# Substitutions in a minibinder against an Iridoviridae NUDIX family protein

Target, a NUDIX family protein from Iridoviridae: MALCKCCTFYTWNYIKSNEWVGFSEERRMKAGGIILHNGKILIVQTREKKWGFPKGGIETSENVIKCAEREVLEETSLSLSFEDSNKIRISDVTFYVKYLNEDPPDLNLGMIKNPGNDCTGIGWIRLGCLKKMVEKSNSHSDPVLNRSIRMFMKKYAYFF

Starting binder: MDFVEKIAGMNIEELQELLKTVTDEDDKQAVEFALFLRQATGGKISPEKVRKAVNMFLKDMKQ

All structures and binding outcomes described here were computed, and none was measured.

## Ala53Leu

If tested, Ala53Leu should come out about level with the starting design. In the binder's fourth helix, Ala53 had touched only the target's Phe159, while the longer leucine also reached Tyr156 and Phe160. The extra hydrophobic contact brought no clear predicted benefit, and alanine was kept.

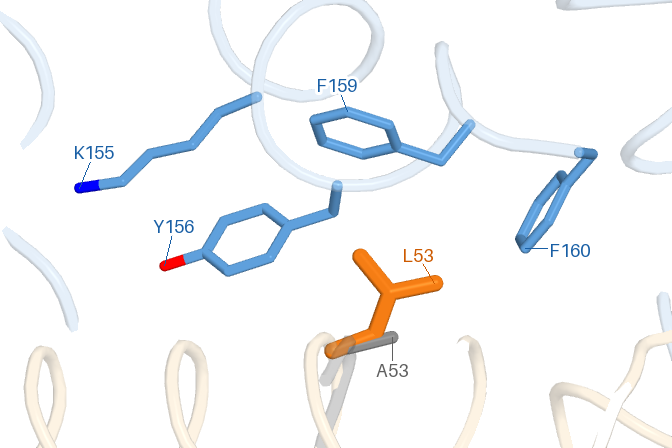
Ala53Leu beside the target's Tyr156, Phe159 and Phe160, with the old side chain in gray, the new one in orange and target residues in blue. Throughout, dashed lines are the polar contacts of just the one model drawn; the text counts only contacts that most of the models share.

## Glu32Leu

Following Glu32Leu, the binder was predicted to bind more strongly. Glu32, in the third helix, had rested against the target's Tyr99, whereas leucine met Asp84 in a shifted pose. The binder's Gln29 and Phe33 gained backbone hydrogen bonds to the target's Asn86, and its Leu35 left Tyr99. Leucine is no natural partner for aspartate, so the benefit may have come from the new seating of the helix. This became the best design so far.

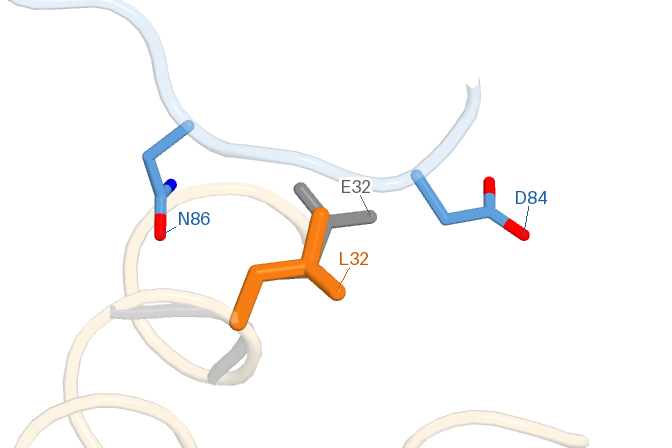
Glu32Leu near the target's Asp84 and Asn86, with the old binder laid onto the new pose.

## Asp60Trp

Asp60Trp left the predicted hold on the target looser than that of the best design so far. Asp60, in the fourth helix, had formed a salt bridge with the target's Lys155. Tryptophan spread across the target's Ile88, Ile90, Phe152, Lys155 and Tyr156, but the pose moved and the backbone hydrogen bonds to Asn86 disappeared. The wider packing apparently did not repay these losses and the missing charge pair, so aspartate stayed.

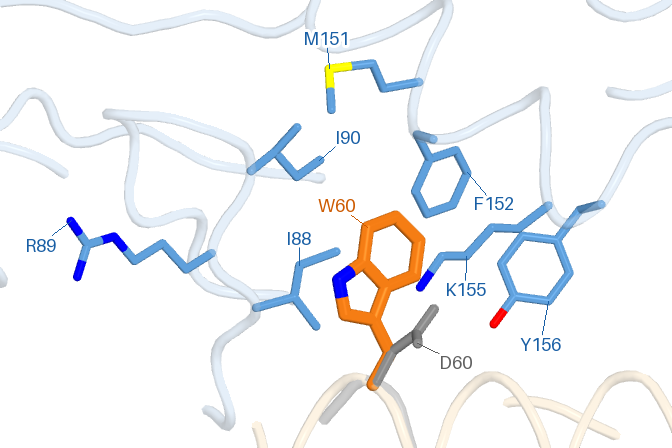
Asp60Trp among the target's Ile88, Ile90, Phe152, Lys155 and Tyr156, with the old binder laid onto the new pose.

## Met56Lys

The predicted affinity conferred by Met56Lys trailed far behind that of the best design so far. Met56, in the fourth helix, had lain against the target's Lys155, Tyr156 and Phe159, and lysine lost the Tyr156 contact. A positive charge beside Lys155 and aromatic rings was probably a poor replacement for a flexible, nonpolar side chain. Methionine was retained.

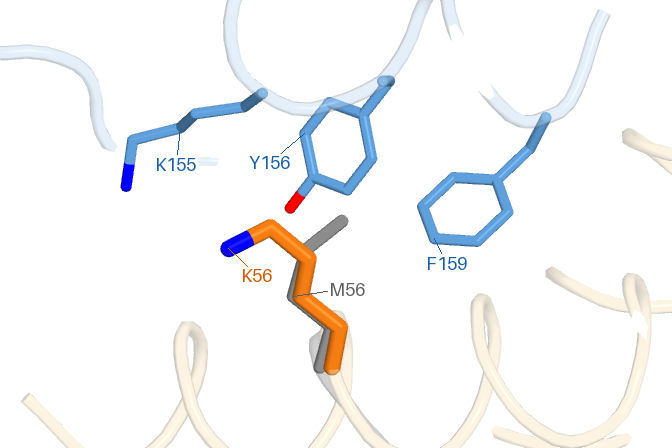
Met56Lys beside the target's Lys155, Tyr156 and Phe159.

## Phe36Val + Gln39Leu + Ala40Ser + Ala53Leu

Following Phe36Val + Gln39Leu + Ala40Ser + Ala53Leu, the modelled complex showed severely impaired binding, and the binder could not be placed reliably. In its third helix, Phe36 had covered the target's Leu36, Val97, Lys98, Tyr99 and Phe160, while Gln39 had touched Tyr99 and Ala40 had touched Phe160. Losing the large ring was a plausible cause, but only Ala53Leu had been tried alone, with little effect on the starting design. The set was dropped.

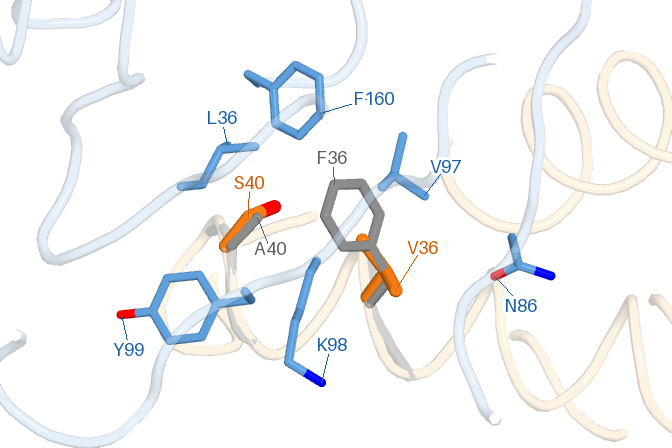
Phe36Val and Ala40Ser near the target's Leu36, Val97, Tyr99 and Phe160, with the variant laid onto the earlier pose.

## Phe33His + Ala40Trp + Ile45Phe + Lys49Ile

The binder was changed by Phe33His + Ala40Trp + Ile45Phe + Lys49Ile, and a large impairment of binding was predicted. No dependable pose emerged. The binder's Phe33 had contacted the target's Asn86 and Tyr156, Ala40 had met Phe160, and the loop residue Ile45 had met Phe159. Binder Lys49 had donated a hydrogen bond to the backbone of the target's Tyr158, which an isoleucine side chain cannot do. Crowding by tryptophan was also possible, but the effects could not be separated, and none of the substitutions was kept.

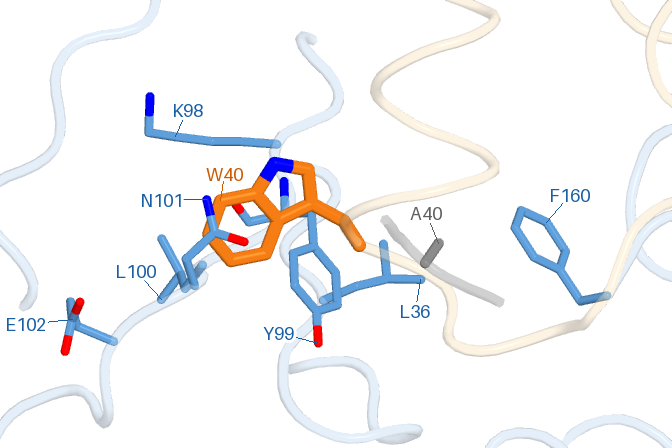
Ala40Trp near the target's Leu36, Tyr99 and Phe160, with the variant laid onto the earlier pose.

## Leu32Ile

If tested, Leu32Ile should fall far behind the best design so far. Isoleucine sat against the target's Tyr99 instead of Asp84, and in the shifted pose the binder's Gln29 and Phe33 lost hydrogen bonds to Asn86. Isoleucine branches closer to the backbone and favors helices less than leucine, which may have unsettled the arrangement. Leucine stayed.

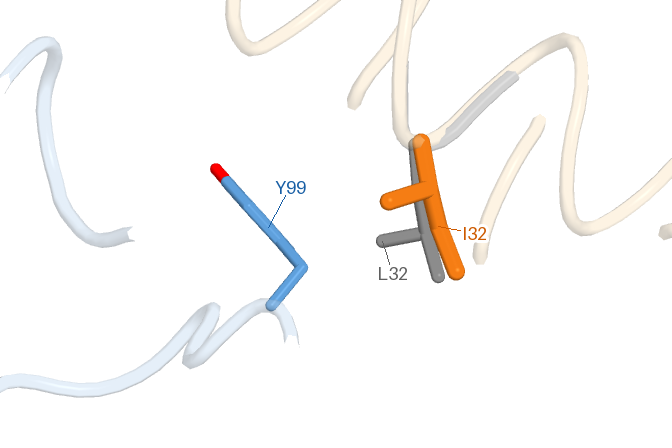
Leu32Ile beside the target's Tyr99, with the old binder laid onto the new pose.

## Phe57Val

Following Phe57Val, the binder was expected to bind more weakly. From the fourth helix, Phe57 had reached the target's Asn86 and Ile88, whereas valine touched only Tyr156. The binder's Phe33 picked up Ile88 but lost its backbone hydrogen bond to Asn86. Valine seemed too short to replace the ring, and phenylalanine was kept.

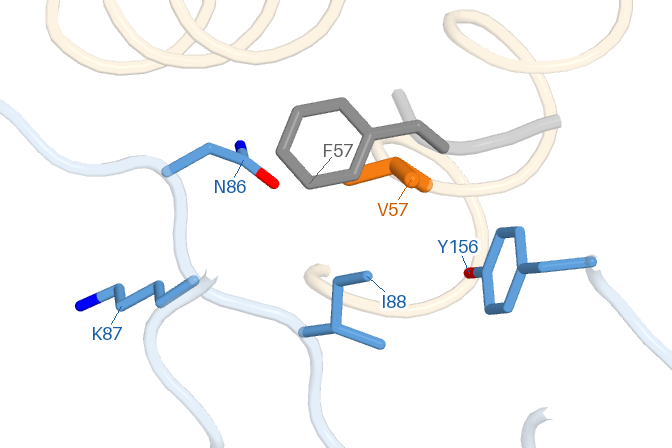
Phe57Val among the target's Asn86, Ile88 and Tyr156.

## Leu32Phe

Leu32Phe left the modelled hold on the target much looser than that of the best design so far. Like isoleucine, phenylalanine exchanged the target's Asp84 for Tyr99, the pose shifted, and the backbone hydrogen bonds to Asn86 were lost. Hydrophobicity alone therefore seemed not to explain leucine's advantage, and shape was the likelier factor. The candidate was set aside.

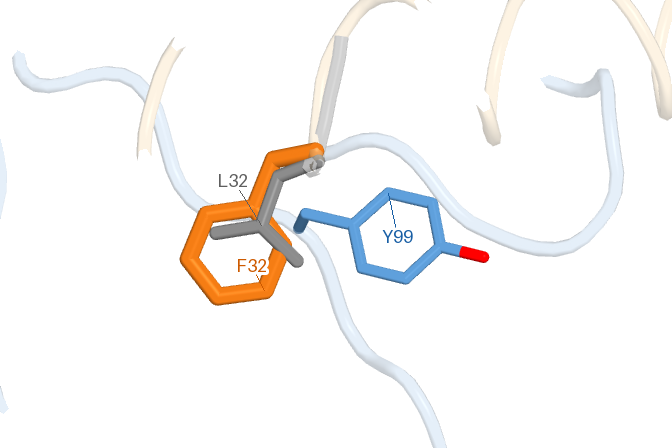
Leu32Phe beside the target's Tyr99, with the old binder laid onto the new pose.

## Gln29Arg + Phe36Tyr + Phe57Tyr + Asp60Glu

The computed affinity conferred by Gln29Arg + Phe36Tyr + Phe57Tyr + Asp60Glu trailed that of the best design so far. The binder gained hydrogen bonds to the target's backbone: Arg29 to Asp84 and Ser85, Tyr36 to Val97, and Tyr57 to Lys87. Its Glu60 preserved the salt bridge with Lys155. However, Tyr36 no longer lay against the target's Leu36, Lys98 or Phe160, and the binder's Phe33 left Asn86. The new polar bonds may not have offset the lost packing, and the set was not adopted.

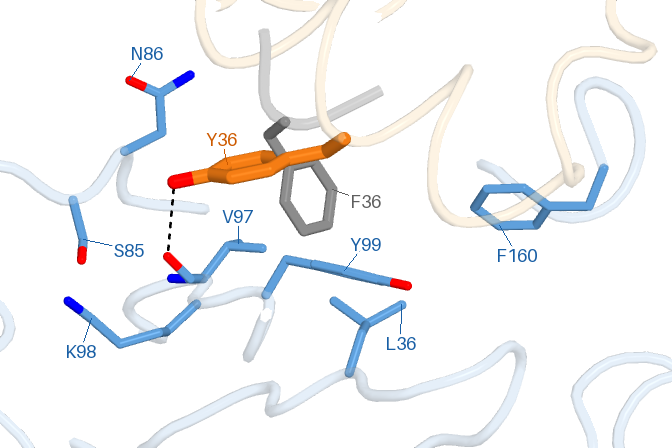
Phe36Tyr near the target's Leu36, Val97, Tyr99 and Phe160.

## Leu32Tyr + Phe33Leu + Ala53Arg + Met56Ala

Following Leu32Tyr + Phe33Leu + Ala53Arg + Met56Ala, the complex showed impaired binding in the prediction. The pose shifted, with the binder's Tyr32 against the target's Tyr99 and its Leu33 making no lasting contact. Binder Ala56 kept Phe159 but lost Lys155 and Tyr156. Binder Arg53 formed hydrogen bonds to the backbone of Phe159 and Phe160, yet came close to the target's like-charged Lys131. Lost packing and repulsion could both have contributed, and nothing was carried forward.

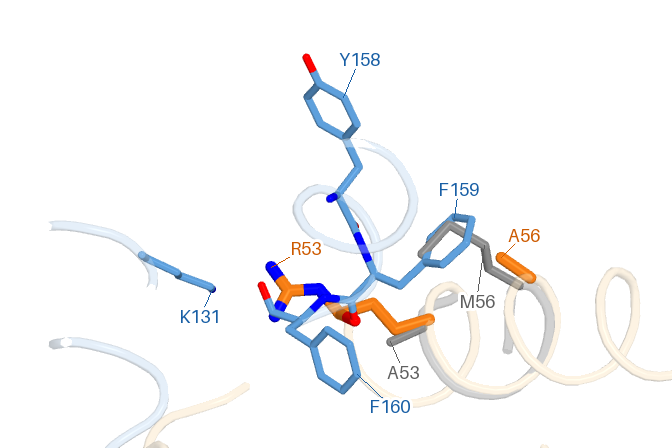
Ala53Arg and Met56Ala near the target's Lys131, Phe159 and Phe160, with the old binder laid onto the new pose.

## Gln29Glu

The binder was changed by Gln29Glu, and the predicted result was enhanced binding. This third-helix residue formed hydrogen bonds to the target's Asn86 through its backbone and side chain both before and after, so the contacts did not explain the gain. A carboxylate may simply have been a better acceptor for the asparagine amide. With Leu32 and Glu29, this became the best design so far.

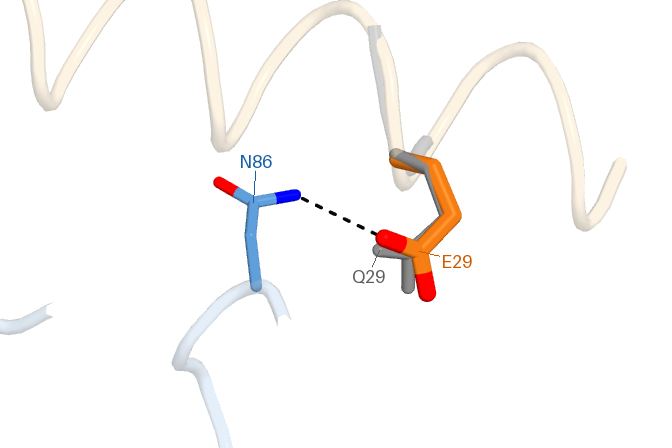
Gln29Glu beside the target's Asn86.

## Glu29Lys + Phe36Tyr + Gln39Lys + Lys52Arg

If tested, Glu29Lys + Phe36Tyr + Gln39Lys + Lys52Arg should come out far behind the best design so far. The binder's position was too uncertain to assign new contacts. The substitutions reversed the charge facing the target's Asn86, added a hydroxyl to the binder's broadly packed Phe36, and altered the residues touching the target's Tyr99 and Phe159. Phe36Tyr had now appeared in two candidates with weaker predicted binding, though never alone. The set was discarded.

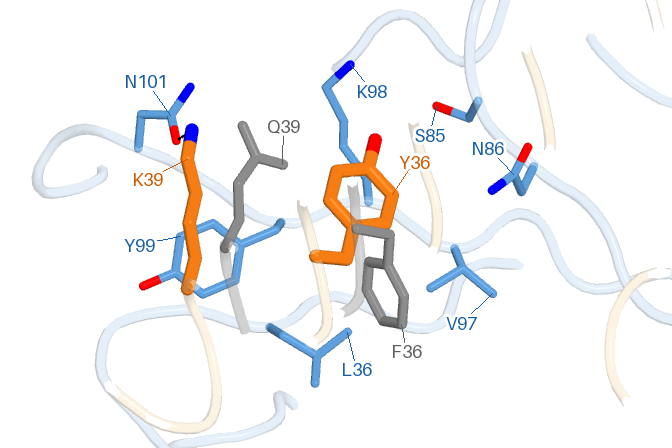
Phe36Tyr and Gln39Lys near the target's Leu36, Val97, Tyr99 and Asn101.

## Phe57Ile

Following Phe57Ile, the binder was predicted to bind much more weakly. Like valine, isoleucine touched the target's Tyr156 and gave up Asn86 and Ile88, while the binder's Phe33 again picked up Ile88. Both results suggested that a short, branched side chain could not match the ring's reach. Phe57 remained.

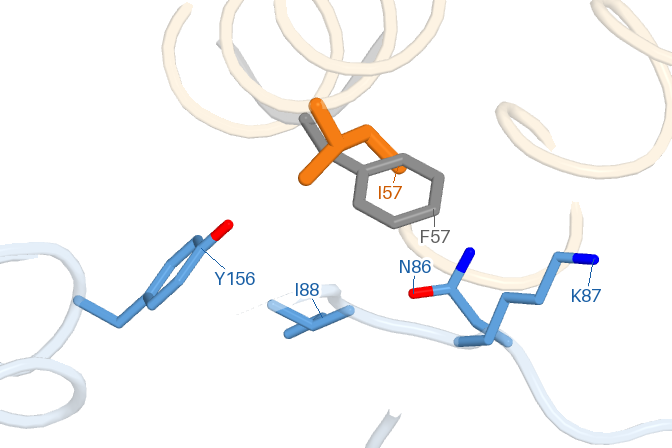
Phe57Ile among the target's Asn86, Ile88 and Tyr156.

## Val22Thr + Leu32Glu + Lys52Asp + Lys62Gln

Val22Thr + Leu32Glu + Lys52Asp + Lys62Gln left the predicted hold tighter than that of the best design so far. The pose shifted, and the restored Glu32 lay against the target's Tyr99 and formed a hydrogen bond to Asn101. The binder's Glu29 gained a hydrogen bond to Tyr99, although the backbone bonds to Asn86 and a salt bridge from binder Lys28 to target Asp84 were lost. Binder Asp52 touched Phe159 as lysine had, while Thr22 in a loop and Gln62 near the chain's end made no persistent contact.

The binder's more negative charge may have suited this lysine-bearing surface, but no substitution could be credited alone. All four were carried forward, showing that the preference for Leu32 had depended on its context.

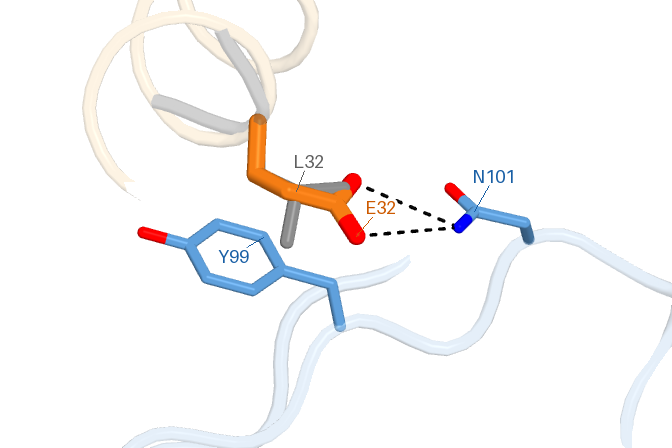
Leu32Glu beside the target's Tyr99 and Asn101, with the old binder laid onto the new pose.

## Glu29Phe

The expected affinity conferred by Glu29Phe fell below that of the best design so far. Glutamate had formed hydrogen bonds with the target's Asn86 and Tyr99, whereas phenylalanine only grazed Asn86 and Val97. The binder's Glu25 also came near the like-charged Asp84 of the target. The site appeared to need a polar partner, and Glu29 was kept.

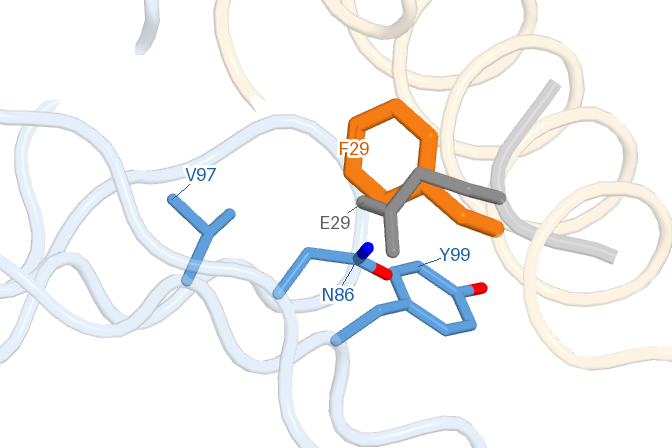
Glu29Phe near the target's Asn86, Val97 and Tyr99.

## The final design and what the target favors

Best design overall: MDFVEKIAGMNIEELQELLKTTTDEDDKEAVEFALFLRQATGGKISPEKVRDAVNMFLKDMQQ

It differed from the start by Val22Thr + Gln29Glu + Lys52Asp + Lys62Gln, with position 32 back at glutamate. Its predicted binding was far better than that of the starting design, and its interface was modelled with confidence.

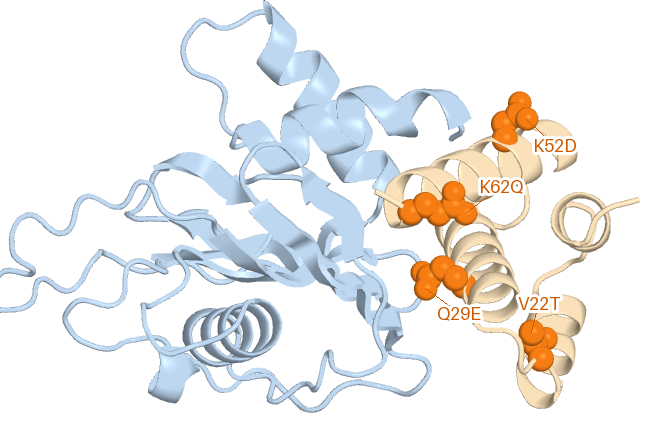
The whole final complex, with the target in pale blue, the binder in pale orange and side chains that differ from the start as orange spheres.

On the binder's third helix, the predictions favored glutamate at position 29, bonded to the target's Asn86 and Tyr99. Glu32 and Phe33 also lay against Tyr99, with Glu32 bonded to Asn101. Binder Phe36 covered the target's Leu36, Gly39, Lys40, Ile41 and Leu127, with the small Ala40 alongside. Phe33, Phe36 and Ala40 were only changed in combinations, so the case for keeping them was less direct.

On the fourth helix, the predictions favored nonpolar Met56 against the target's Lys155, Tyr156 and Phe159, aromatic Phe57 against Ile88, Val97 and Tyr156, and an acid at position 60 paired with Lys155. Alanine was sufficient at position 53.

They disfavored lysine at binder position 56, valine or isoleucine at 57, tryptophan at 60, and phenylalanine at 29. Position 32 was sensitive to pose and context, with isoleucine and phenylalanine both predicted to be much poorer than leucine. Extra bulk or additional hydrogen bonds did not improve predicted binding when they came with the loss of these anchoring contacts.